# Design review: a nanobody against a TusA family sulfurtransferase

The target was a sulfurtransferase of the TusA family.

Target sequence: MGEIRVDVRGETCPVPLVEMRKAVKKASPGDIIEIVGTHPASKKEIPMAAHALAIKIISDEQIGDEWKIILQR

Starting nanobody, numbered sequentially along the chain: EVQLVESGGGLVQPGGSLRLSCAASGFTVSSAFMGWFRQAPGQEREFVAAIIGAYGILDYSDSAEGRFTISRDNAKNTVYLQMNSLKPEDTGVYFCARVAEDESGGLYLVWGQGTQVTVSS

In silico complex, binder last:
């Protein structure tokens, strides 16, 4: 089981979603994908994309101006 | 009321092609988070392809990559799945799905009724 870290802090649409998709494509089944960002719209869109792609959401946190979403392929 | 109606399934020989349609009502497809899933007999429903948000970000399962194309026609409020080079392993019921949000912000999938695709000689 591997782990992929995606840092999209400071990025806006569509970059966080594009980077999420790249990470999902690179990941093997069971891999953990950690995505950190700051763009509020992406905090909502990434969980929506995960549902559309049948990707499991492990956690979804907001800490100050940053958010962190952990997915499992 | 949100509705998804799939059509275009059928019986086709190996190597053939089909185009599935998902006609949507109650929302607009142009910025929606939508996907195609399939379910073979005795199997769980599995992801096939997705078209994501206003920017139209696309993704495919490994089995679909290179053979299937998801697209949408915003004027007809319809999402398509063009399936080429079909194999018997592609046989199953194909479902269209849309990500929705409940009053509490919880996310869930809204499903269509499904359309049968059978690949057999």
């Amino acid at each position: 089981m591997g782990e992929i870290r995606v840092d999209v802090r400071g990025e806006t649409c569509p970059v966080p979603l594009v980077e999420m998709r790249k990470a999902v494509k690179k990941a093997s089944p069971g891999d953990i994908i950690e995505i950190v960002g700051t763009h509020p719209a992406s905090k909502k869109e990434i969980p929506m994309a995960a549902h559309a792609l049948a990707i499991k959401i492990i956690s979804d946190e907001q800490i100050g101006d940053e958010w962190k979403i952990i997915l499992q392929r | 009321e949100v509705q998804l109606v799939e059509s275009g399934g059928g019986l086709v020989q190996p190597g053939g092609s089909l185009r599935l349609s998902c006609a949507a009502s109650g929302f607009t497809v142009s910025s929606a988070f939508m996907g195609w899933f399939r379910q073979a007999p005795g199997q769980e429903r599995e992801f096939v392809a997705a078209i994501i948000g206003a920017y139209g970000i696309l993704d495919y399962s490994d089995s679909a990559e290179g053979r299937f194309t998801i697209s949408r026609d915003n004027a007809k409020n319809t999402v398509y799945l063009q399936m080429n080079s079909l194999k018997p392993e592609d046989t199953g019921v194909y479902f269209c799905a849309r990500v929705a949000e409940d009053e509490s912000g919880g996310l869930y999938l809204v499903w269509g009724q499904g359309t049968q695709v059978t690949v057999s000689s």

All structures and effects on binding were computed by a model, and none was measured.

## Step 1: F33S and I57N

Together, F33S and I57N were expected to weaken binding severely. In the starting binder, F33 in CDR1 lay against the target's helical residues E45, M48 and A49, while I57 in CDR2 met target L17, V18 and R21. The variant could not be placed reliably on the target. Putting polar side chains at both sites probably cost much of the nonpolar packing, though the share of each change was unknown. The starting design remained the baseline.

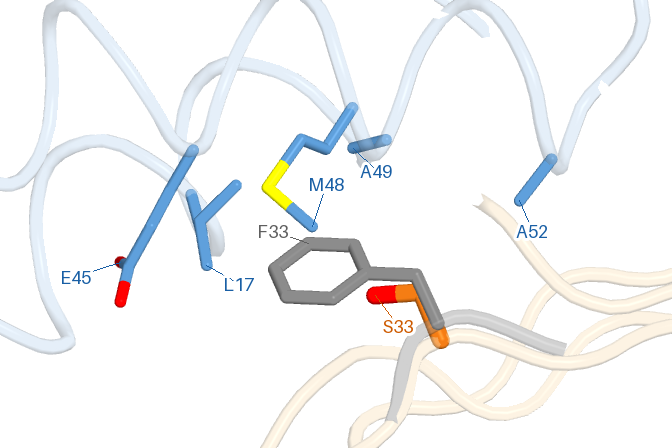
F33S laid onto the earlier pose near target E45, M48 and A49, with the old side chain gray, the new one orange and target residues blue. Only one of the repeated predictions is pictured each time, with dashes for its possible hydrogen bonds; a bond that most other predictions lack is treated as absent in the text.

## Step 2: F33K and Y55E

Introduced into the baseline, F33K and Y55E were a major setback for predicted binding. The binder's Y55 in CDR2 had covered C13 and P14 in a target loop, and F33 had rested on the helix bearing target M48. With both rings replaced by charged groups, no dependable complex emerged. Lysine might have seemed a partner for target E45, but any such attraction apparently did not make up for the lost packing. Neither change was kept.

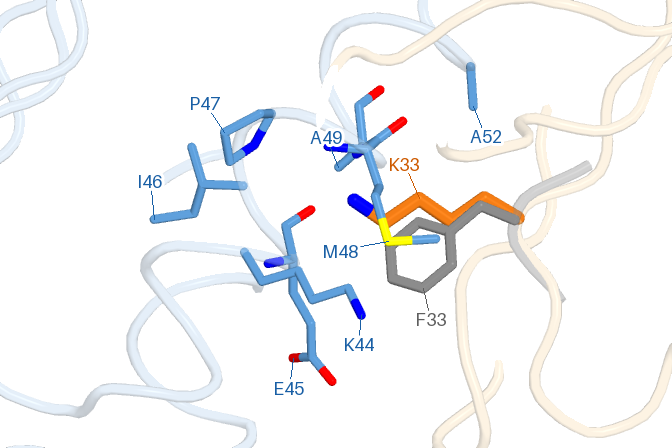
F33K superimposed on the earlier pose, beside target K44, E45, M48 and A49.

## Step 3: S104G and L109K

S104G and L109K, both in CDR3, rendered the modelled binder stickier toward the target. The binder's L109 had only grazed target H51, whereas K109 donated a hydrogen bond to that residue's backbone. Lysine's long chain and terminal amine suit reaching an exposed carbonyl. Position 104 had no lasting contact before or after, although glycine could have altered the loop's flexibility. Either change might have supplied the gain, and both entered the baseline.

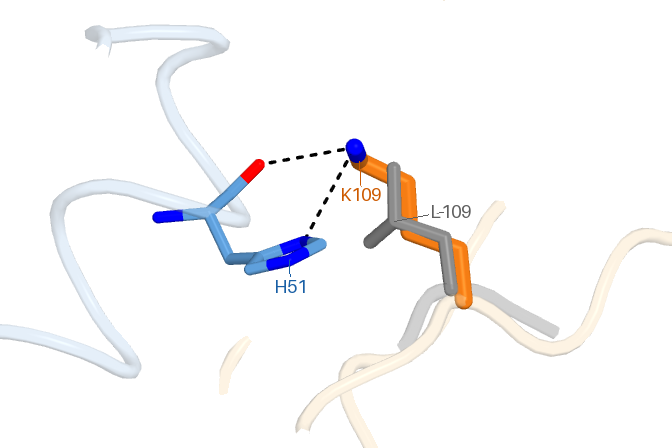
L109K next to target H51.

## Step 4: S31T and K109L

Once S31T and K109L were introduced, predicted binding became neither appreciably tighter nor weaker. Binder position 31 in CDR1 made no consistent contact as serine or threonine. Restoring L109 traded the hydrogen bond to target H51 for a glancing touch. That bond therefore seemed dispensable here, unless T31 had compensated indirectly. The baseline kept S31 and K109.

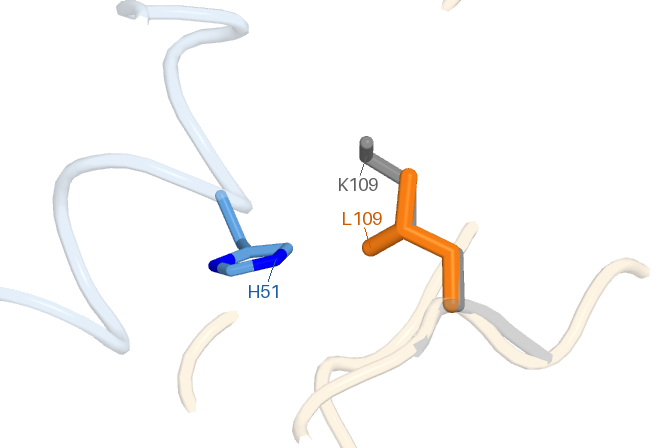
K109L alongside target H51.

## Step 5: F33M and A50M

F33M with A50M was predicted to impair binding greatly. The binder's A50 in CDR2 had just brushed target A52 and L53, near the patch covered by binder F33. The model found no convincing arrangement for the variant. Methionine preserved nonpolar character at both sites, so shape was a plausible cause: a flexible chain replaced a flat ring at 33, and a longer residue may have crowded position 50. The pair was dropped.

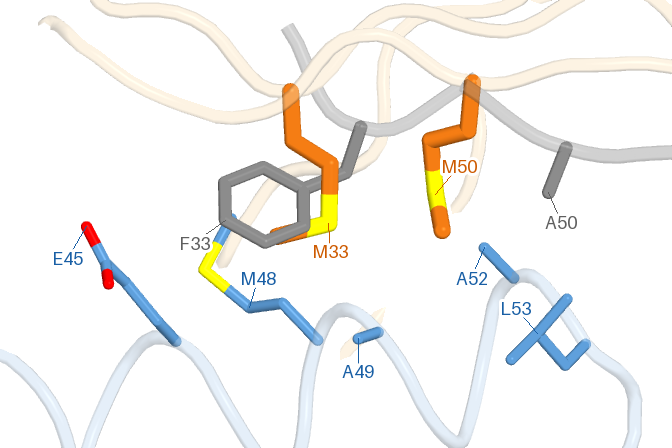
F33M and A50M with target E45, M48, A49, A52 and L53.

## Step 6: A50Y and L58W

In this binder, A50Y and L58W dealt a heavy blow to computed binding. L58 in CDR2 had formed a backbone hydrogen bond with target R21, an interaction that another side chain could in principle preserve. Tyrosine at 50, however, put a large ring where alanine had already reached target A52 and L53. Crowding there was a reasonable guess, but the variant's placement was too uncertain to confirm it or to clear W58. The baseline stood.

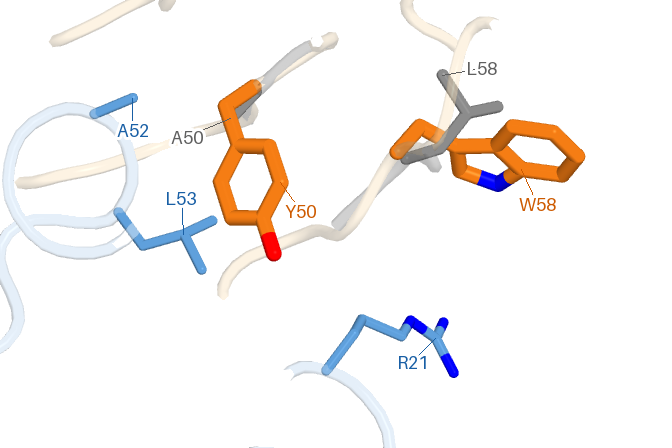
A50Y and L58W overlaid on the earlier pose, near target R21, A52 and L53.

## Step 7: M34L and Y55F

M34L and Y55F left the binder about as sticky toward the target as before, by prediction. F55 covered target C13 and P14 just as tyrosine had, suggesting that the hydroxyl contributed little. Aromatic faces often sit well against proline, and both residues offered one. In CDR1, the binder's M34 had made marginal contact with target A52, which L34 gave up without evident cost. Neither change was carried forward.

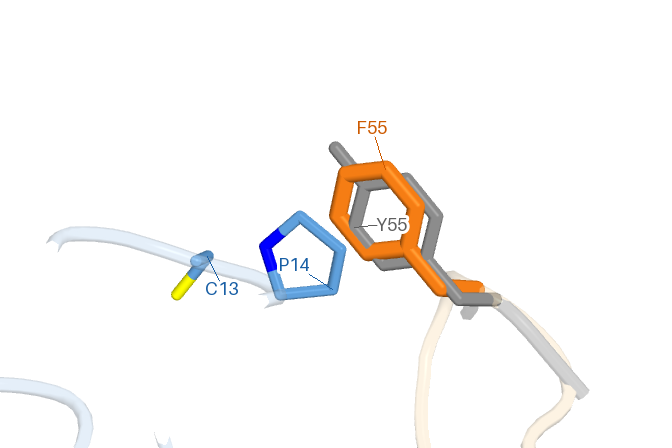
Y55F against target C13 and P14.

## Step 8: L107W and Y108S

With L107W and Y108S in place, the design became a weaker binder in the model. W107 in CDR3 met the same target residues as leucine had, P47, M48 and H51, while binder position 108 made no stable contact in either form.

The binder shifted, however. Its F33 moved from target E45 to A52, its F37 from target A54 to L53, and its I52 from target A49 to L17. The bulky indole may have pushed the whole interface into a poorer fit, although losing Y108 could also have reshaped the loop. Both changes were discarded.

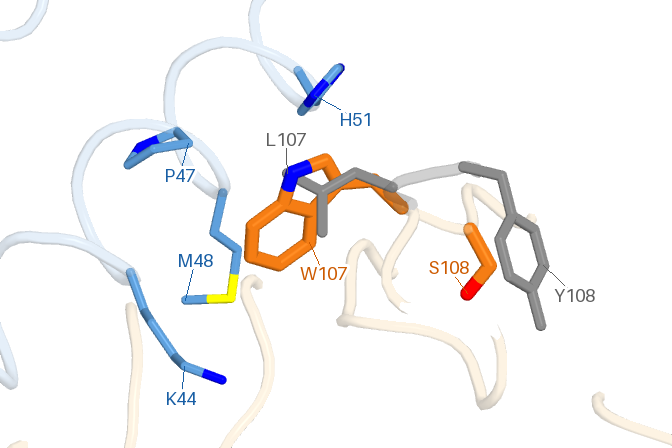
L107W and Y108S with target K44, P47, M48 and H51.

## Step 9: E103Y and K109L

E103Y and K109L were expected to reduce binding sharply. The binder's E103 in CDR3 had no persistent target partner, K109 had bonded to the backbone of target H51, and the variant yielded no trustworthy complex. Because K109L had been tolerated in step 4, suspicion fell on E103Y or on the combination. The contacts did not explain so large a loss, and the baseline was retained.

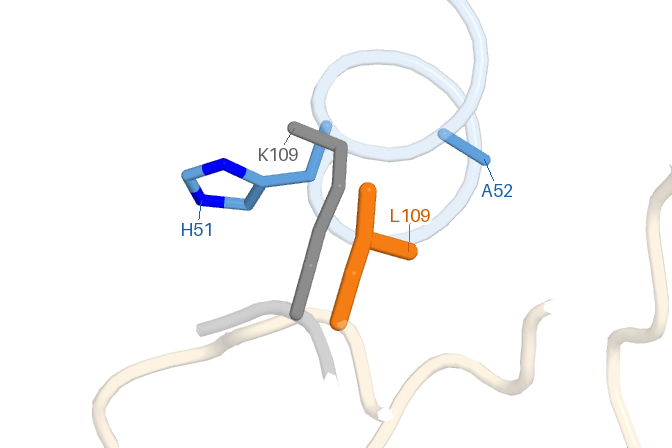
K109L near target H51 and A52.

## Step 10: Y55E and I57V

Brought in together, Y55E and I57V were a large setback for modelled binding. The baseline's Y55 and I57 had spanned the target from C13 and P14 to L17, V18 and R21; the variant had no well-defined position. Glutamate put a charge where a ring had faced an uncharged loop, and valine shortened the neighboring side chain by one carbon. Y55E was chemically the harsher change, but its effect was not isolated. Neither was adopted.

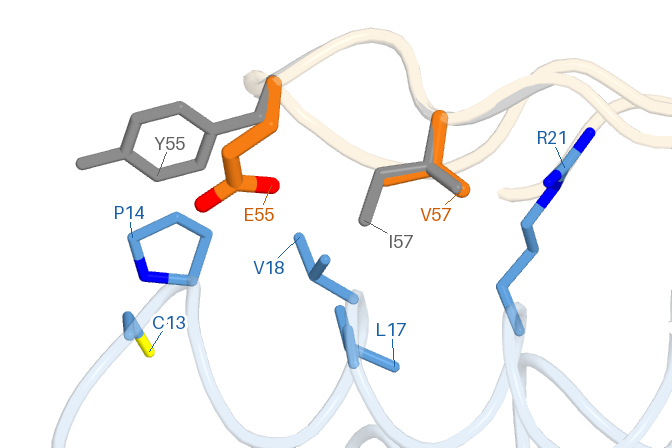
I57V and Y55E laid onto the earlier pose, with target C13, P14, L17, V18 and R21.

## Step 11: Y55V and Y108N

Y55V and Y108N made the binder far less sticky toward the target in the prediction. Of the two binder tyrosines, only Y55 had steadily touched the target, at C13 and P14, and the new contacts could not be established. Valine was nonpolar but perhaps too short to cover that loop. An indirect role for Y108 also remained possible, since it had been replaced in step 8 too. The baseline kept both tyrosines.

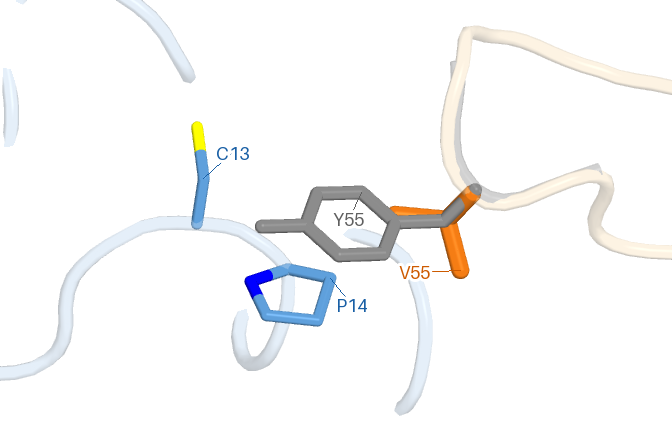
Y55V placed on the earlier pose beside target C13 and P14.

## Step 12: L58D and V99S

After L58D and V99S were introduced, the design became a much weaker predicted binder. V99 in CDR3 had nestled against target M48, H51 and A52, and L58 had made its backbone bond with target R21. No credible binding mode remained. Serine probably filled the valine's site poorly, while aspartate might have disturbed the CDR2 backbone despite the positive arginine nearby. The two effects could not be separated, and both changes were set aside.

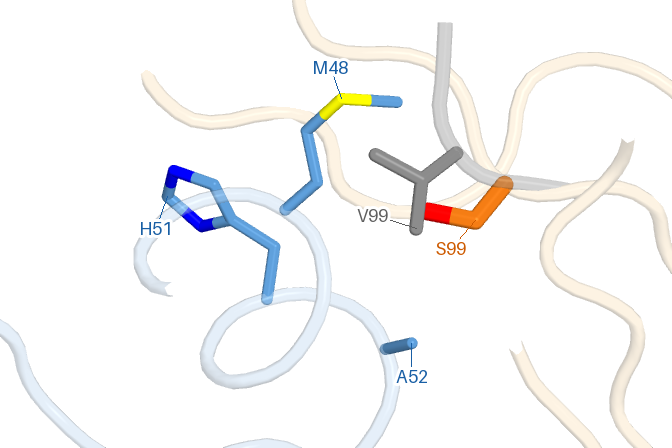
V99S among target M48, H51 and A52.

## Step 13: F33N and L58F

F33N and L58F were expected to weaken binding. Where the binder's F33 had pressed on target E45, M48 and A49, N33 only skimmed M48 and A52. F58 preserved the backbone bond with target R21, and binder K109 gained packing against target H51. The thinner contact at 33 offered the most direct explanation, although the contribution of F58 was unresolved. The baseline did not change.

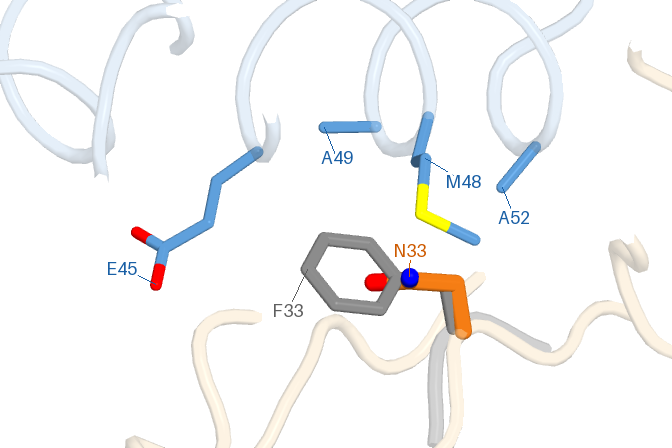
F33N facing target E45, M48, A49 and A52.

## Step 14: L58Y and L107V

Added to the baseline, L58Y and L107V were roughly neutral for computed binding. Y58 maintained the backbone bond with target R21. The smaller V107 held target M48 and H51 but no longer reached P47. Elsewhere, binder F33 picked up target L17, binder F47 reached target A54, and binder A50 settled against target A52, which may have offset the loss. Position 58 evidently could accommodate a ring in this setting. The pair was not retained.

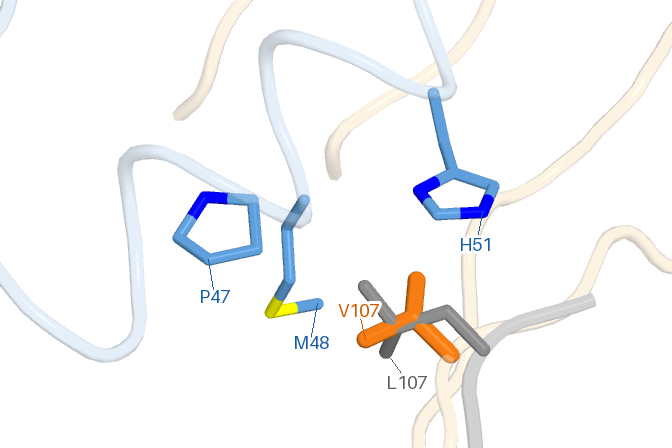
L107V beside target P47, M48 and H51.

## Step 15: Y55M and I57N

Y55M and I57N rendered the modelled binder much less sticky toward the target. They replaced the ring over target C13 and P14 and the branched hydrocarbon against target L17, V18 and R21, leaving the binder's placement uncertain. Asparagine's amide was probably a poor match for leucine and valine, and methionine may not have reproduced a flat aromatic face. As in step 1, I57N came with another interface change, so its own cost was unknown. Both changes were rejected.

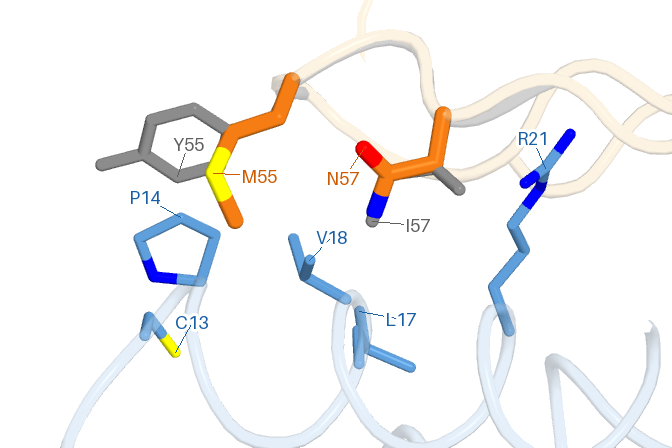
I57N and Y55M superimposed on the earlier pose, near target C13, P14, L17, V18 and R21.

## Step 16: I52L and K109L

Once I52L and K109L were introduced, the design became a tighter binder by prediction. L52 in CDR2 lay against target A49, as isoleucine had, and binder F33 gained contact with target L17. L109 again lost the hydrogen bond and only brushed target H51.

Since K109L had brought no gain in steps 4 or 9, I52L was the likelier contributor, though it was never tried alone. Moving the side chain's branch point outward may have improved the fit around binder F33. Both changes passed into the baseline.

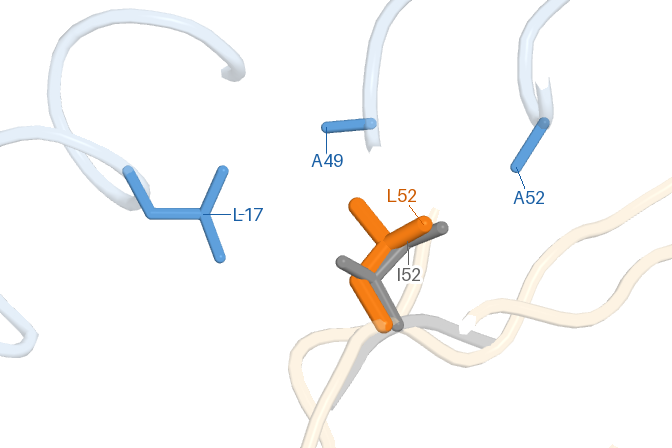
I52L with target L17, A49 and A52.

## Step 17: L58I and L109K

L58I and L109K were expected to improve binding over that new baseline. I58 kept the backbone bond with target R21, and K109 turned leucine's light touch on target H51 back into a hydrogen bond to its backbone. The restored bond was the visible difference, but step 4 had suggested that it was not always decisive. Isoleucine, which favors extended backbones, might also have steadied CDR2. Both changes were carried forward.

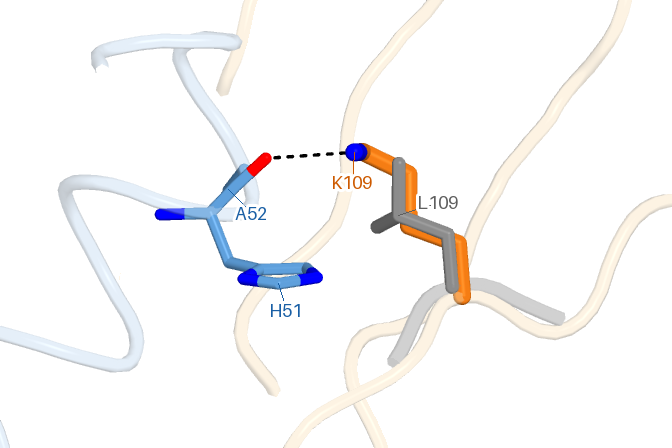
L109K beside target H51 and A52.

## Step 18: F33I and Y55W

Introduced into this binder, F33I and Y55W were a severe setback for predicted binding. I33 still met target M48 and A49 but lost E45, and W55 remained over target C13 and P14. The binder's framework residue F37 also came away from target A54. Reduced reach at 33 or extra bulk at 55 may have loosened the fit, although these modest contact differences did not fully explain the size of the drop. Neither change was kept.

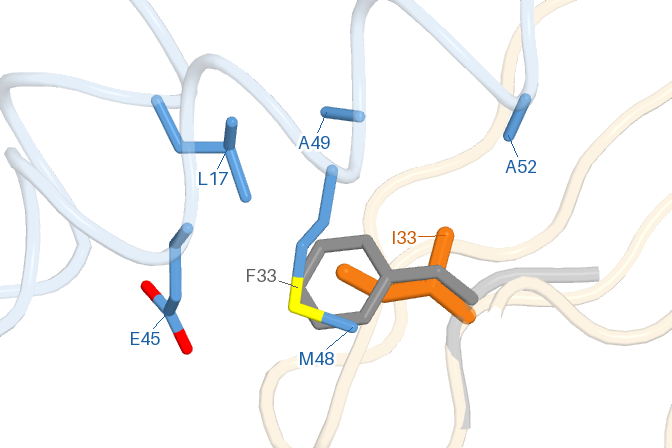
F33I near target L17, E45, M48, A49 and A52.

## The design carrying I52L, L58I, S104G and L109K

The best design overall came from step 17. Its predicted binding was far better than that of the starting nanobody, and its interface was modelled with confidence.

Final sequence: EVQLVESGGGLVQPGGSLRLSCAASGFTVSSAFMGWFRQAPGQEREFVAAILGAYGIIDYSDSAEGRFTISRDNAKNTVYLQMNSLKPEDTGVYFCARVAEDEGGGLYKVWGQGTQVTVSS

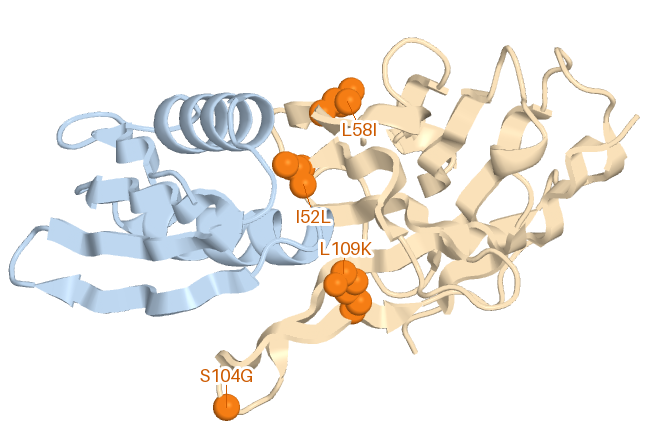
The whole final complex, with the target pale blue, the binder pale orange and the side chains that differ from the start as orange spheres.

## What this target wanted from a binder

The predictions favored a closely fitted nonpolar surface over the target stretch from E45 to A54. Binder F33 covered target E45, M48 and A49, and every variant that replaced it fared worse, always alongside a second change. Leucine was favored at binder position 52, where it finally met target A49 and L53, with a small alanine at 50. Moderately sized aliphatic residues at 99 and 107 suited target M48 and H51. The framework rings F37 and F47, never varied, covered target A54 and L53.

On the target's other patch, the model favored tyrosine or phenylalanine at binder position 55 over C13 and P14, and isoleucine at 57 against L17, V18 and R21. Binder position 58 bonded through its backbone and allowed some variety, with isoleucine in the best design.

Complementary charges completed the modelled interface. Binder D59 paired with target R21 and K25, binder E65 with target K25, and binder E101 with target K44, while binder Y60 made a backbone bond with target K25. None of these was tested by substitution. The binder's G104 and K109 accompanied predicted gains, though neither was shown to help alone.

The predictions argued against polar or charged replacements at binder positions 33, 55, 57 and 99, large residues at 50, and tryptophan at 55 or 107. Variants that altered E103 or Y108 also lost ground despite those residues' lack of steady contacts. Because all changes came in pairs, these cautions were strongest at 33 and 55, where several different combinations pointed the same way.